Minibinder against a Comamonadaceae RNA-binding protein

The target is an RNA-binding protein from Comamonadaceae, or possibly one domain of it. The site consists mostly of loops, together with a stretch of strand near the C-terminus.

Target sequence: MQALDLQPNMLTMAGVFYPTGYIFAMFPTEADAKSVGQTIERASLSKEPVILLSPQDVLEKVVRTVGSADIPLPSAGTEAATVRQYAALAGQGHWALMVHAPDADETEAVMDVVRTAPFSFAEKYRMLVIEDLA

Starting binder, a 92-residue helical protein: GMSAEEILALMRKELGQDIKDFKQELKDNPNMSVKEMREKLRKIFRDKMAKLRKMFEANGLGEEFEEESKGAEEEDYDIVADKLAKEFKKLQ

Predicted starting complex, target first:
Amino acid sequence: MQALDLQPNMLTMAGVFYPTGYIFAMFPTEADAKSVGQTIERASLSKEPVILLSPQDVLEKVVRTVGSADIPLPSAGTEAATVRQYAALAGQGHWALMVHAPDADETEAVMDVVRTAPFSFAEKYRMLVIEDLA
Amino acid sequence: GMSAEEILALMRKELGQDIKDFKQELKDNPNMSVKEMREKLRKIFRDKMAKLRKMFEANGLGEEFEEESKGAEEEDYDIVADKLAKEFKKLQ
Repeated sequence: MQALDLQPNMLTMAGVFYPTGYIFAMFPTEADAKSVGQTIERASLSKEPVILLSPQDVLEKVVRTVGSADIPLPSAGTEAATVRQYAALAGQGHWALMVHAPDADETEAVMDVVRTAPFSFAEKYRMLVIEDLA
Repeated sequence: GMSAEEILALMRKELGQDIKDFKQELKDNPNMSVKEMREKLRKIFRDKMAKLRKMFEANGLGEEFEEESKGAEEEDYDIVADKLAKEFKKLQ
């Protein structure tokens, strides 16, 4: 697994975190996040390495890029994960994974692994909407 | 002309407002069936995707749109709408 290195394709023009084509999932423990991420890599479910984010990484690299209060994140969930929710979970010590899974088959395969562990939420960043996968 | 990112940002903002308006419609019509929710949400997403395509084309970005959406899961937006309808029904 790799650490997050923010690339232009993971940001909007305003510099706000929007990694189109990625699954973003958070887990209560480091052990579950690492186990899920390693299983995804061993099974080659993504064409790219799994990205592991510590709670600090979430706060510094994700939450900070969204920074100001007035960013409309389009969501297809009944209670969309927001930057505030990411920050709260990171503050409770939750870890995150980012997995590139643009296709439906990849998304389903990755989520079959995610569901084997306790996870806090899972979302897919689509072109126009953030989809709740939980 | 608008860049791809400017078009995406605008369409994301408009879709967010469309979903807010739909949530208000649910409050005003608490007995809406899941079938009716599904049909309305599918229309919201399909109309927005059609507008996104038109805006890309109008700004000379038609090939970029085709490349992005041909590899993308176009029918998955109907799946997203259907999933959202089920979630909204559970909250009633």

All structures and binding outcomes here come from predicted interfaces, with no experiment behind them.

At the start, binder helices 1 to 3 surround target Met127 and Leu128, while helix 4 runs from target Arg126 to Thr78. Every change is made in the binder, on the best design so far, called the parent.

1. Predicted binding strength for p.Lys48Trp/p.Leu52Val is far lower than for the parent. In the parent's helix 2, Leu52 rests against target Leu128 and Lys48 grazes it, whereas the variant has no reliable placement. Crowding by tryptophan or the shorter reach of valine could be responsible.

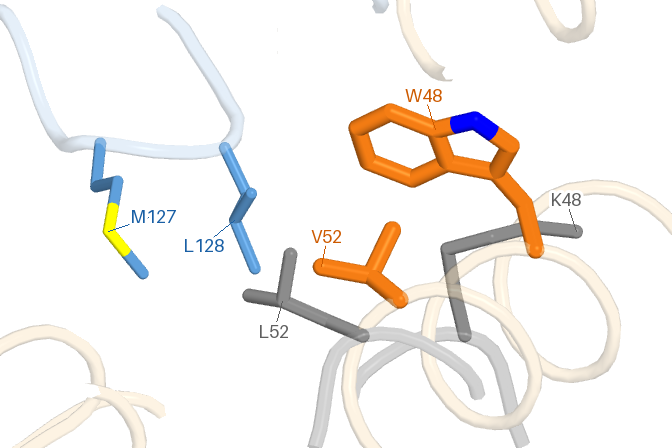
Binder p.Lys48Trp/p.Leu52Val beside target Met127 and Leu128, with old side chains gray, new ones orange and target residues blue. The close-ups each come from a single predicted structure, whose polar contacts are dashed; the text counts only contacts that most of the models share.

2. With p.Leu8Tyr/p.Arg12Tyr, the binder is predicted to bind far less tightly. In helix 1, Leu8 originally meets target Met127, while Arg12 lies against target Tyr18, Pro74 and Leu128 and hydrogen-bonds to the Met127 backbone. No convincing complex emerges, perhaps because rigid rings cannot reproduce that fit.

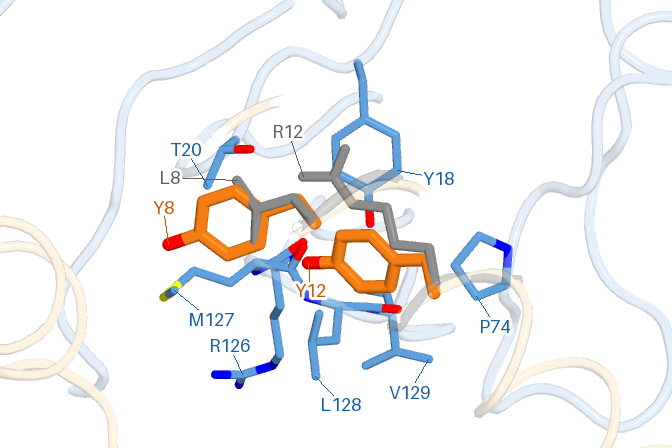
Binder p.Leu8Tyr/p.Arg12Tyr overlaid on the parent's pose, near target Tyr18, Pro74 and Met127.

3. The pair p.Arg12Tyr/p.Val80Gln greatly weakens predicted affinity. Binder Arg12 is replaced again, and a polar amide succeeds Val80, which touches target Arg126 and Glu131 from helix 4. The variant's placement is uncertain. Suspicion falls on the shared Tyr12, although neither design isolates it.

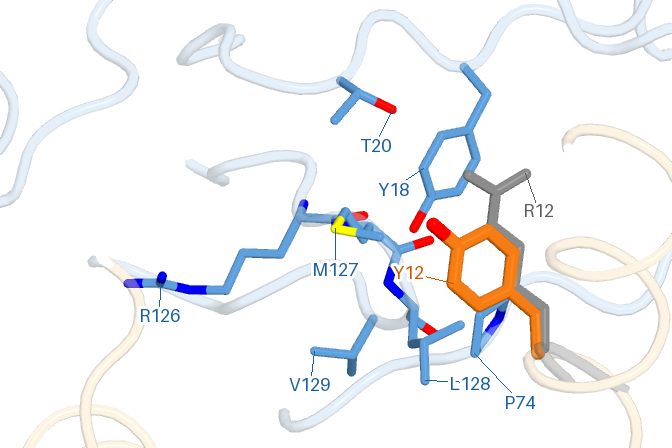
Binder p.Arg12Tyr overlaid on the parent's pose, near target Tyr18, Pro74 and Leu128.

4. For p.Glu68Met/p.Ala85Glu, predicted affinity is roughly maintained. Position 68 in helix 3 touches target Met127 with either side chain, and position 85 has no lasting contact. The binder shifts, trading contacts around target Leu128, so gains may offset losses. The parent is kept.

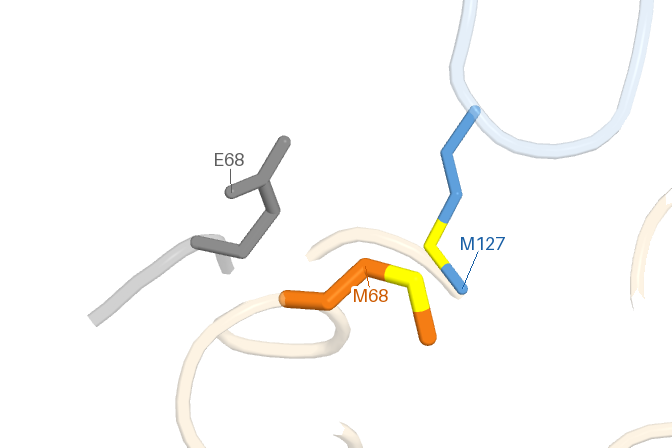
Binder p.Glu68Met beside target Met127.

5. Modelled binding by p.Ile19Ser trails the parent's by a wide margin. Ile19 in helix 1 only brushes target Ser75, yet the serine variant cannot be placed reliably. So slight a contact explains little; isoleucine may instead support the binder's own hydrophobic packing.

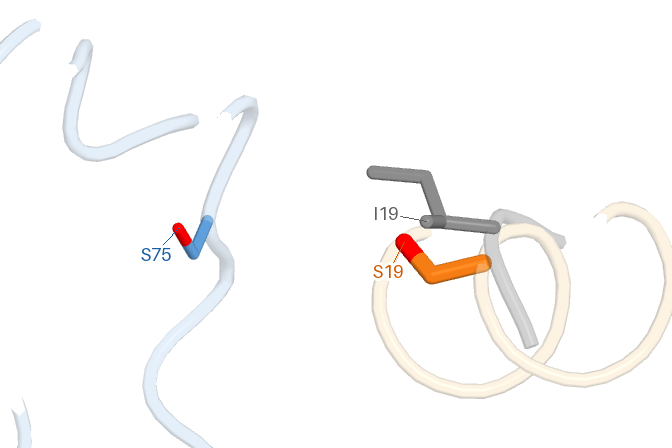
Binder p.Ile19Ser overlaid on the parent's pose, near target Ser75.

6. As a variant of the parent, p.Glu73Leu/p.Tyr77Phe is predicted to be about equally effective. In helix 4, Glu73 sits near the like-charged target Asp103, whereas Leu73 meets target Met127 and Leu128. Binder Phe77 loses tyrosine's contacts with target Arg126 and Val129 and its hydrogen bonds to the target backbone. The effects may cancel, and neither change is kept.

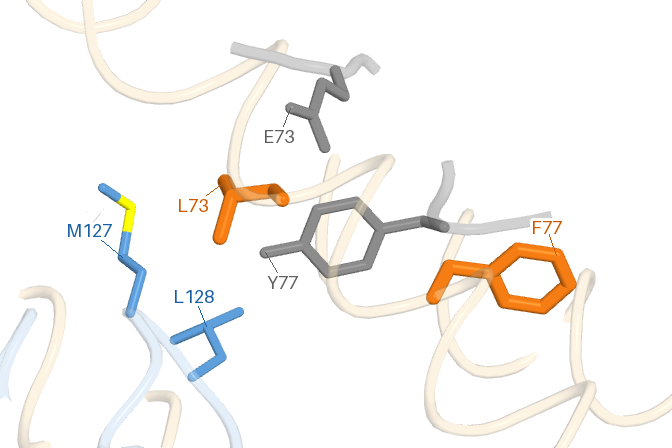
Binder p.Glu73Leu/p.Tyr77Phe near target Met127 and Leu128, with the parent overlaid on the new pose.

7. Computed binding strength for p.Gly16His/p.Phe88Leu is higher than for the parent. His16 in helix 1 lies against target Pro74, which glycine hardly reaches. In helix 4, Leu88 keeps little of phenylalanine's contact with target Thr78, and Asp76 loses its salt bridge to target Arg126. A ring against proline plausibly supplies the gain, though it is not tested alone. Both changes are carried forward.

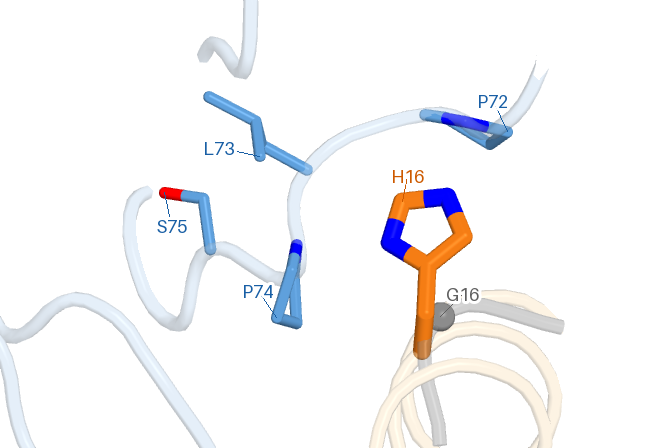
Binder p.Gly16His beside target Pro72, Leu73, Pro74 and Ser75.

8. With p.Glu68Phe/p.Tyr77Phe, the binder is expected to bind much less tightly. The parent's Glu68 touches target Met127, and its Tyr77 hydrogen-bonds to the target Leu128 backbone. The variant has no dependable pose. Since design 6 tolerates Phe77, the cause may be the bulk of Phe68 or the different surrounding residues.

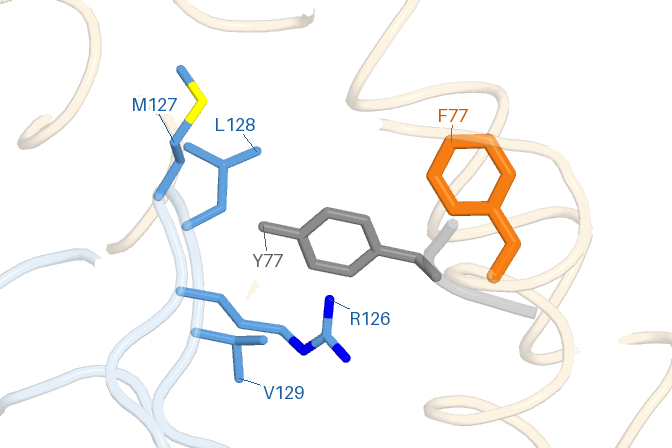
Binder p.Tyr77Phe overlaid on the parent's pose, near target Arg126 through Val129.

9. The change p.Val80Glu sharply weakens predicted affinity. Binder Glu80 keeps valine's contact with target Glu131 and bonds to the target Asp132 backbone, but leaves Arg126. The pose shifts, separating binder Lys83 from target Glu131 and binder Leu84 from target Ala76 and Gly77. Repulsion from this acidic patch is a likely cause.

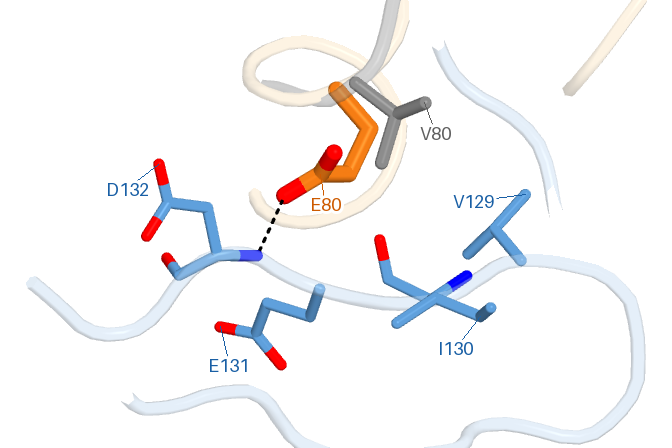
Binder p.Val80Glu near target Glu131 and Asp132, with the parent overlaid on the new pose.

10. For p.Ile19Thr, predicted affinity is much worse. Binder Ile19 merely skims target Ser75 and Ala76, but threonine leaves no trustworthy complex. Together with the serine result, this suggests a need for hydrophobic bulk that branching alone cannot meet.

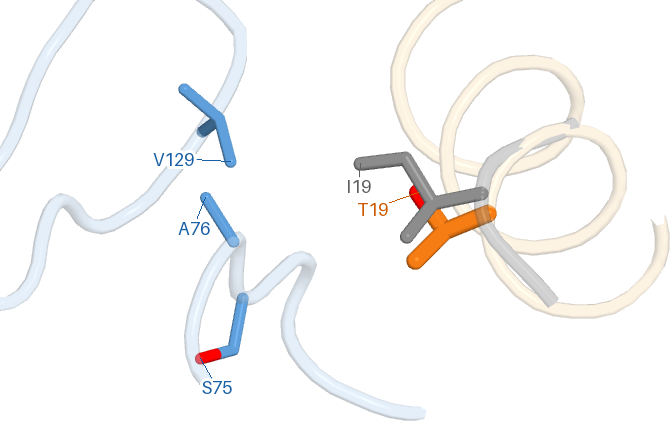
Binder p.Ile19Thr overlaid on the parent's pose, near target Ser75, Ala76 and Val129.

11. Predicted binding by p.Tyr77Met/p.Glu87Lys surpasses the parent's. Binder Met77 settles against the nonpolar target Val129, giving up tyrosine's hydrogen bond to the target Leu128 backbone. Farther along helix 4, where Glu87 touches target Thr78, Lys87 forms a salt bridge with target Asp132. This design becomes the parent.

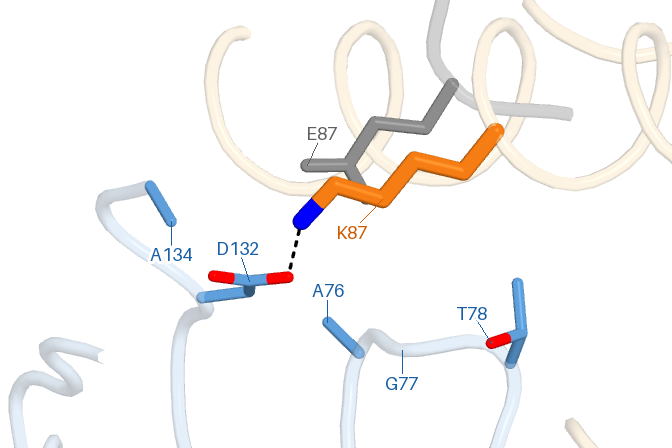
Binder p.Glu87Lys beside target Thr78, Asp132 and Ala134.

12. The p.Lys54Glu variant is modelled as about as effective a binder as the parent. Neither side chain at this helix 2 position engages the target steadily, which probably explains why reversing the charge matters little. Lys54 stays.

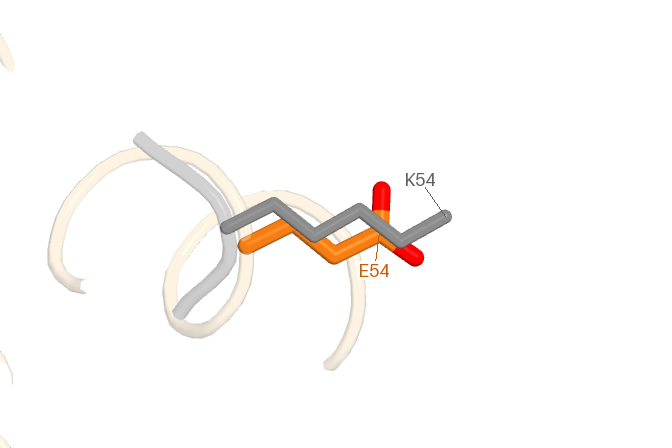
Binder p.Lys54Glu, with no target residue near enough to draw.

13. Predicted binding strength for p.Lys87Glu is lower than for the parent. The reversion removes the salt bridge to target Asp132, and binder Leu84 and Leu91 lose touch with target Gly77 and Thr78, respectively. Because Met77 remains, this isolates a benefit from Lys87, most likely through charge pairing.

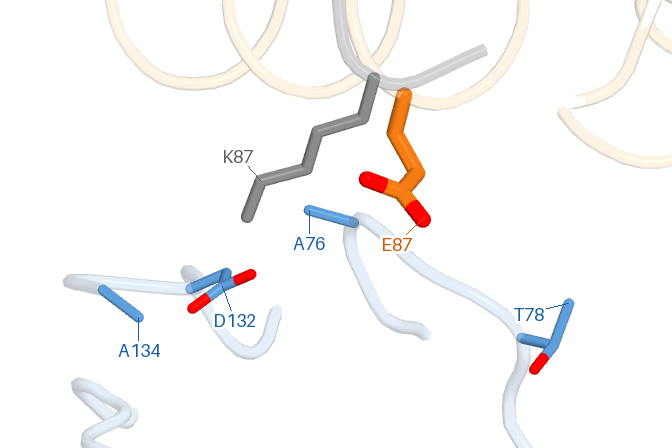
Binder p.Lys87Glu beside target Thr78, Asp132 and Ala134.

14. With p.Leu15Met, the binder is predicted to bind more tightly. Met15 in helix 1 keeps leucine's contacts with target Pro74 and Leu128 but not Val129. New hydrogen bonds join binder Arg12 to target Thr20 and binder Lys87 to the target Asp132 backbone. Flexible methionine may let the interface seat better, and it is carried forward.

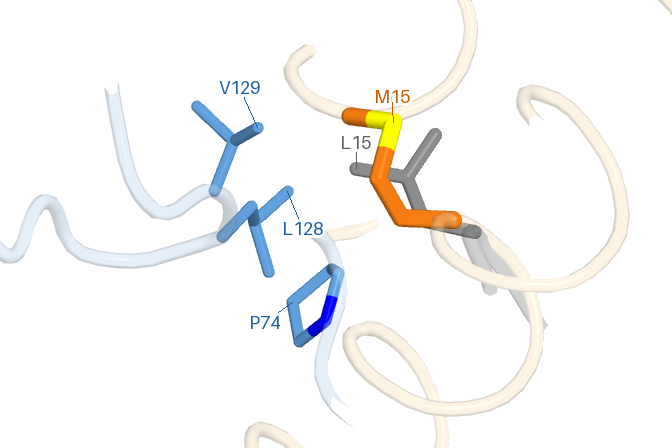
Binder p.Leu15Met beside target Pro74, Leu128 and Val129.

15. The pair p.Arg12Glu/p.Leu84Phe severely weakens computed affinity, and no credible pose remains. Glutamate cannot donate the hydrogen bonds that binder Arg12 makes to target Thr20 and Met127. Phenylalanine may also be too large where binder Leu84 meets target Ala76 and Gly77, so either change could be responsible.

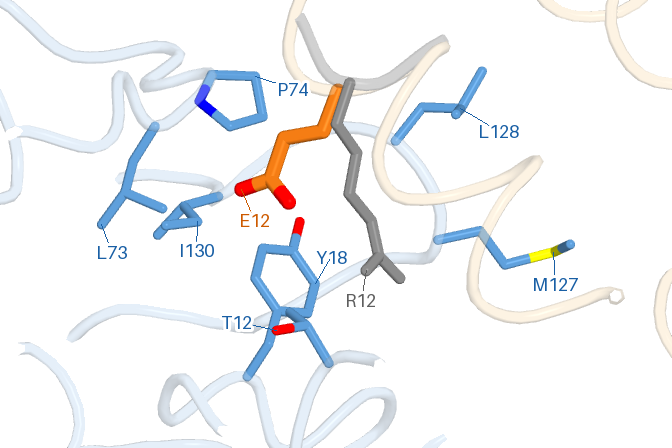
Binder p.Arg12Glu overlaid on the parent's pose, near target Tyr18, Pro74 and Met127.

16. For p.Ser69Met/p.Val80His, expected affinity is far worse. Met69 in helix 3 meets target Met127 more fully than serine does, and binder His80 adds a hydrogen bond to target Glu131. Helix 1, however, loses contacts with target Met13, Thr20 and Pro74. The added bulk may disturb the fit elsewhere.

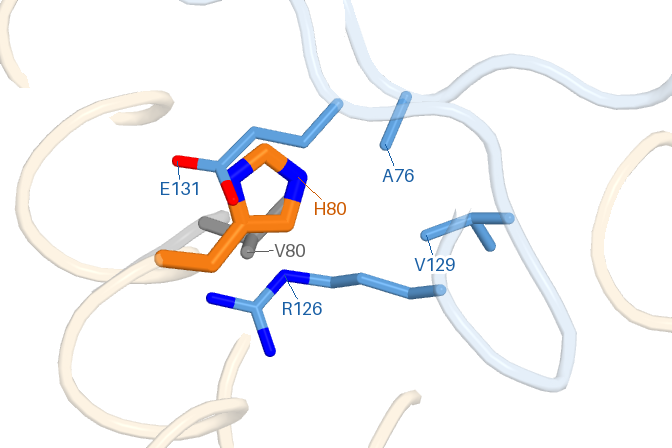
Binder p.Val80His beside target Arg126, Val129 and Glu131.

17. Modelled binding by p.Gly1Ser/p.Lys83Phe falls far behind the parent's, with no clear placement on the target. The parent's Gly1 has no stable contact, whereas its Lys83 forms a salt bridge with target Glu131. Losing that pair is the likelier cause, although it is not isolated.

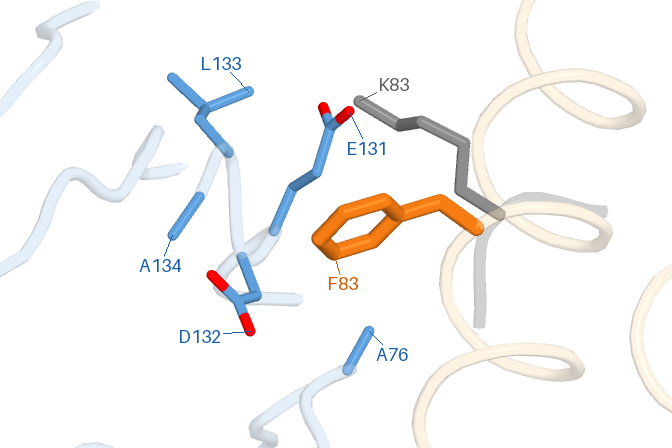
Binder p.Lys83Phe overlaid on the parent's pose, near target Glu131 and Asp132.

18. As a variant of the parent, p.Arg12Met/p.Lys83Arg is predicted to be a much weaker binder, and its pose is unresolved. Binder Arg83 retains a positive charge to offer target Glu131, but Met12 lacks the group that bonds to target Thr20 and Met127. This points tentatively to position 12.

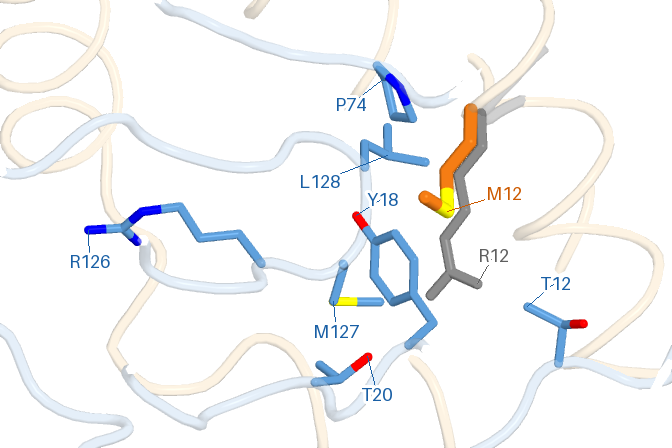
Binder p.Arg12Met overlaid on the parent's pose, near target Tyr18, Thr20 and Met127.

The best overall is design 14, which carries p.Leu15Met/p.Gly16His/p.Tyr77Met/p.Glu87Lys/p.Phe88Leu. It is predicted to bind far better than the start, and its interface is modelled with confidence.

Final sequence: GMSAEEILALMRKEMHQDIKDFKQELKDNPNMSVKEMREKLRKIFRDKMAKLRKMFEANGLGEEFEEESKGAEEEDMDIVADKLAKKLKKLQ

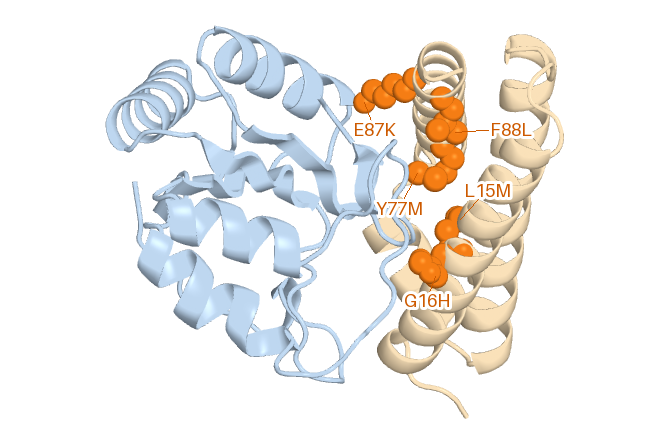
The final complex, with the target pale blue, the binder pale orange and side chains that differ from the start as orange spheres.

Against this target, the predictions favor a hydrophobic cradle for target Met127 and Leu128, built from binder Leu8, Met11, Met15, Met49, Leu52 and Phe65, with Met77 against target Val129. Binder Met15 and His16 cover target Pro74, while binder Leu84, Leu88 and Leu91 follow the same loop from Ala76 to Thr78.

They also favor complementary polar groups. Binder Arg12 supplies both packing and hydrogen bonds, and every design replacing it fares far worse, though always alongside a second change. Helix 4 presents acidic Glu73 and Asp76 to target Arg126, then basic Lys83 and Lys87 to target Glu131 and Asp132.

The clearest things to avoid in the binder are small polar residues at position 19 and glutamate at 80 or 87. Compact, nonpolar valine is preferred at 80 over every replacement tried, though only glutamate is tested alone. An extra local hydrogen bond does not ensure better predicted binding when contacts elsewhere are lost.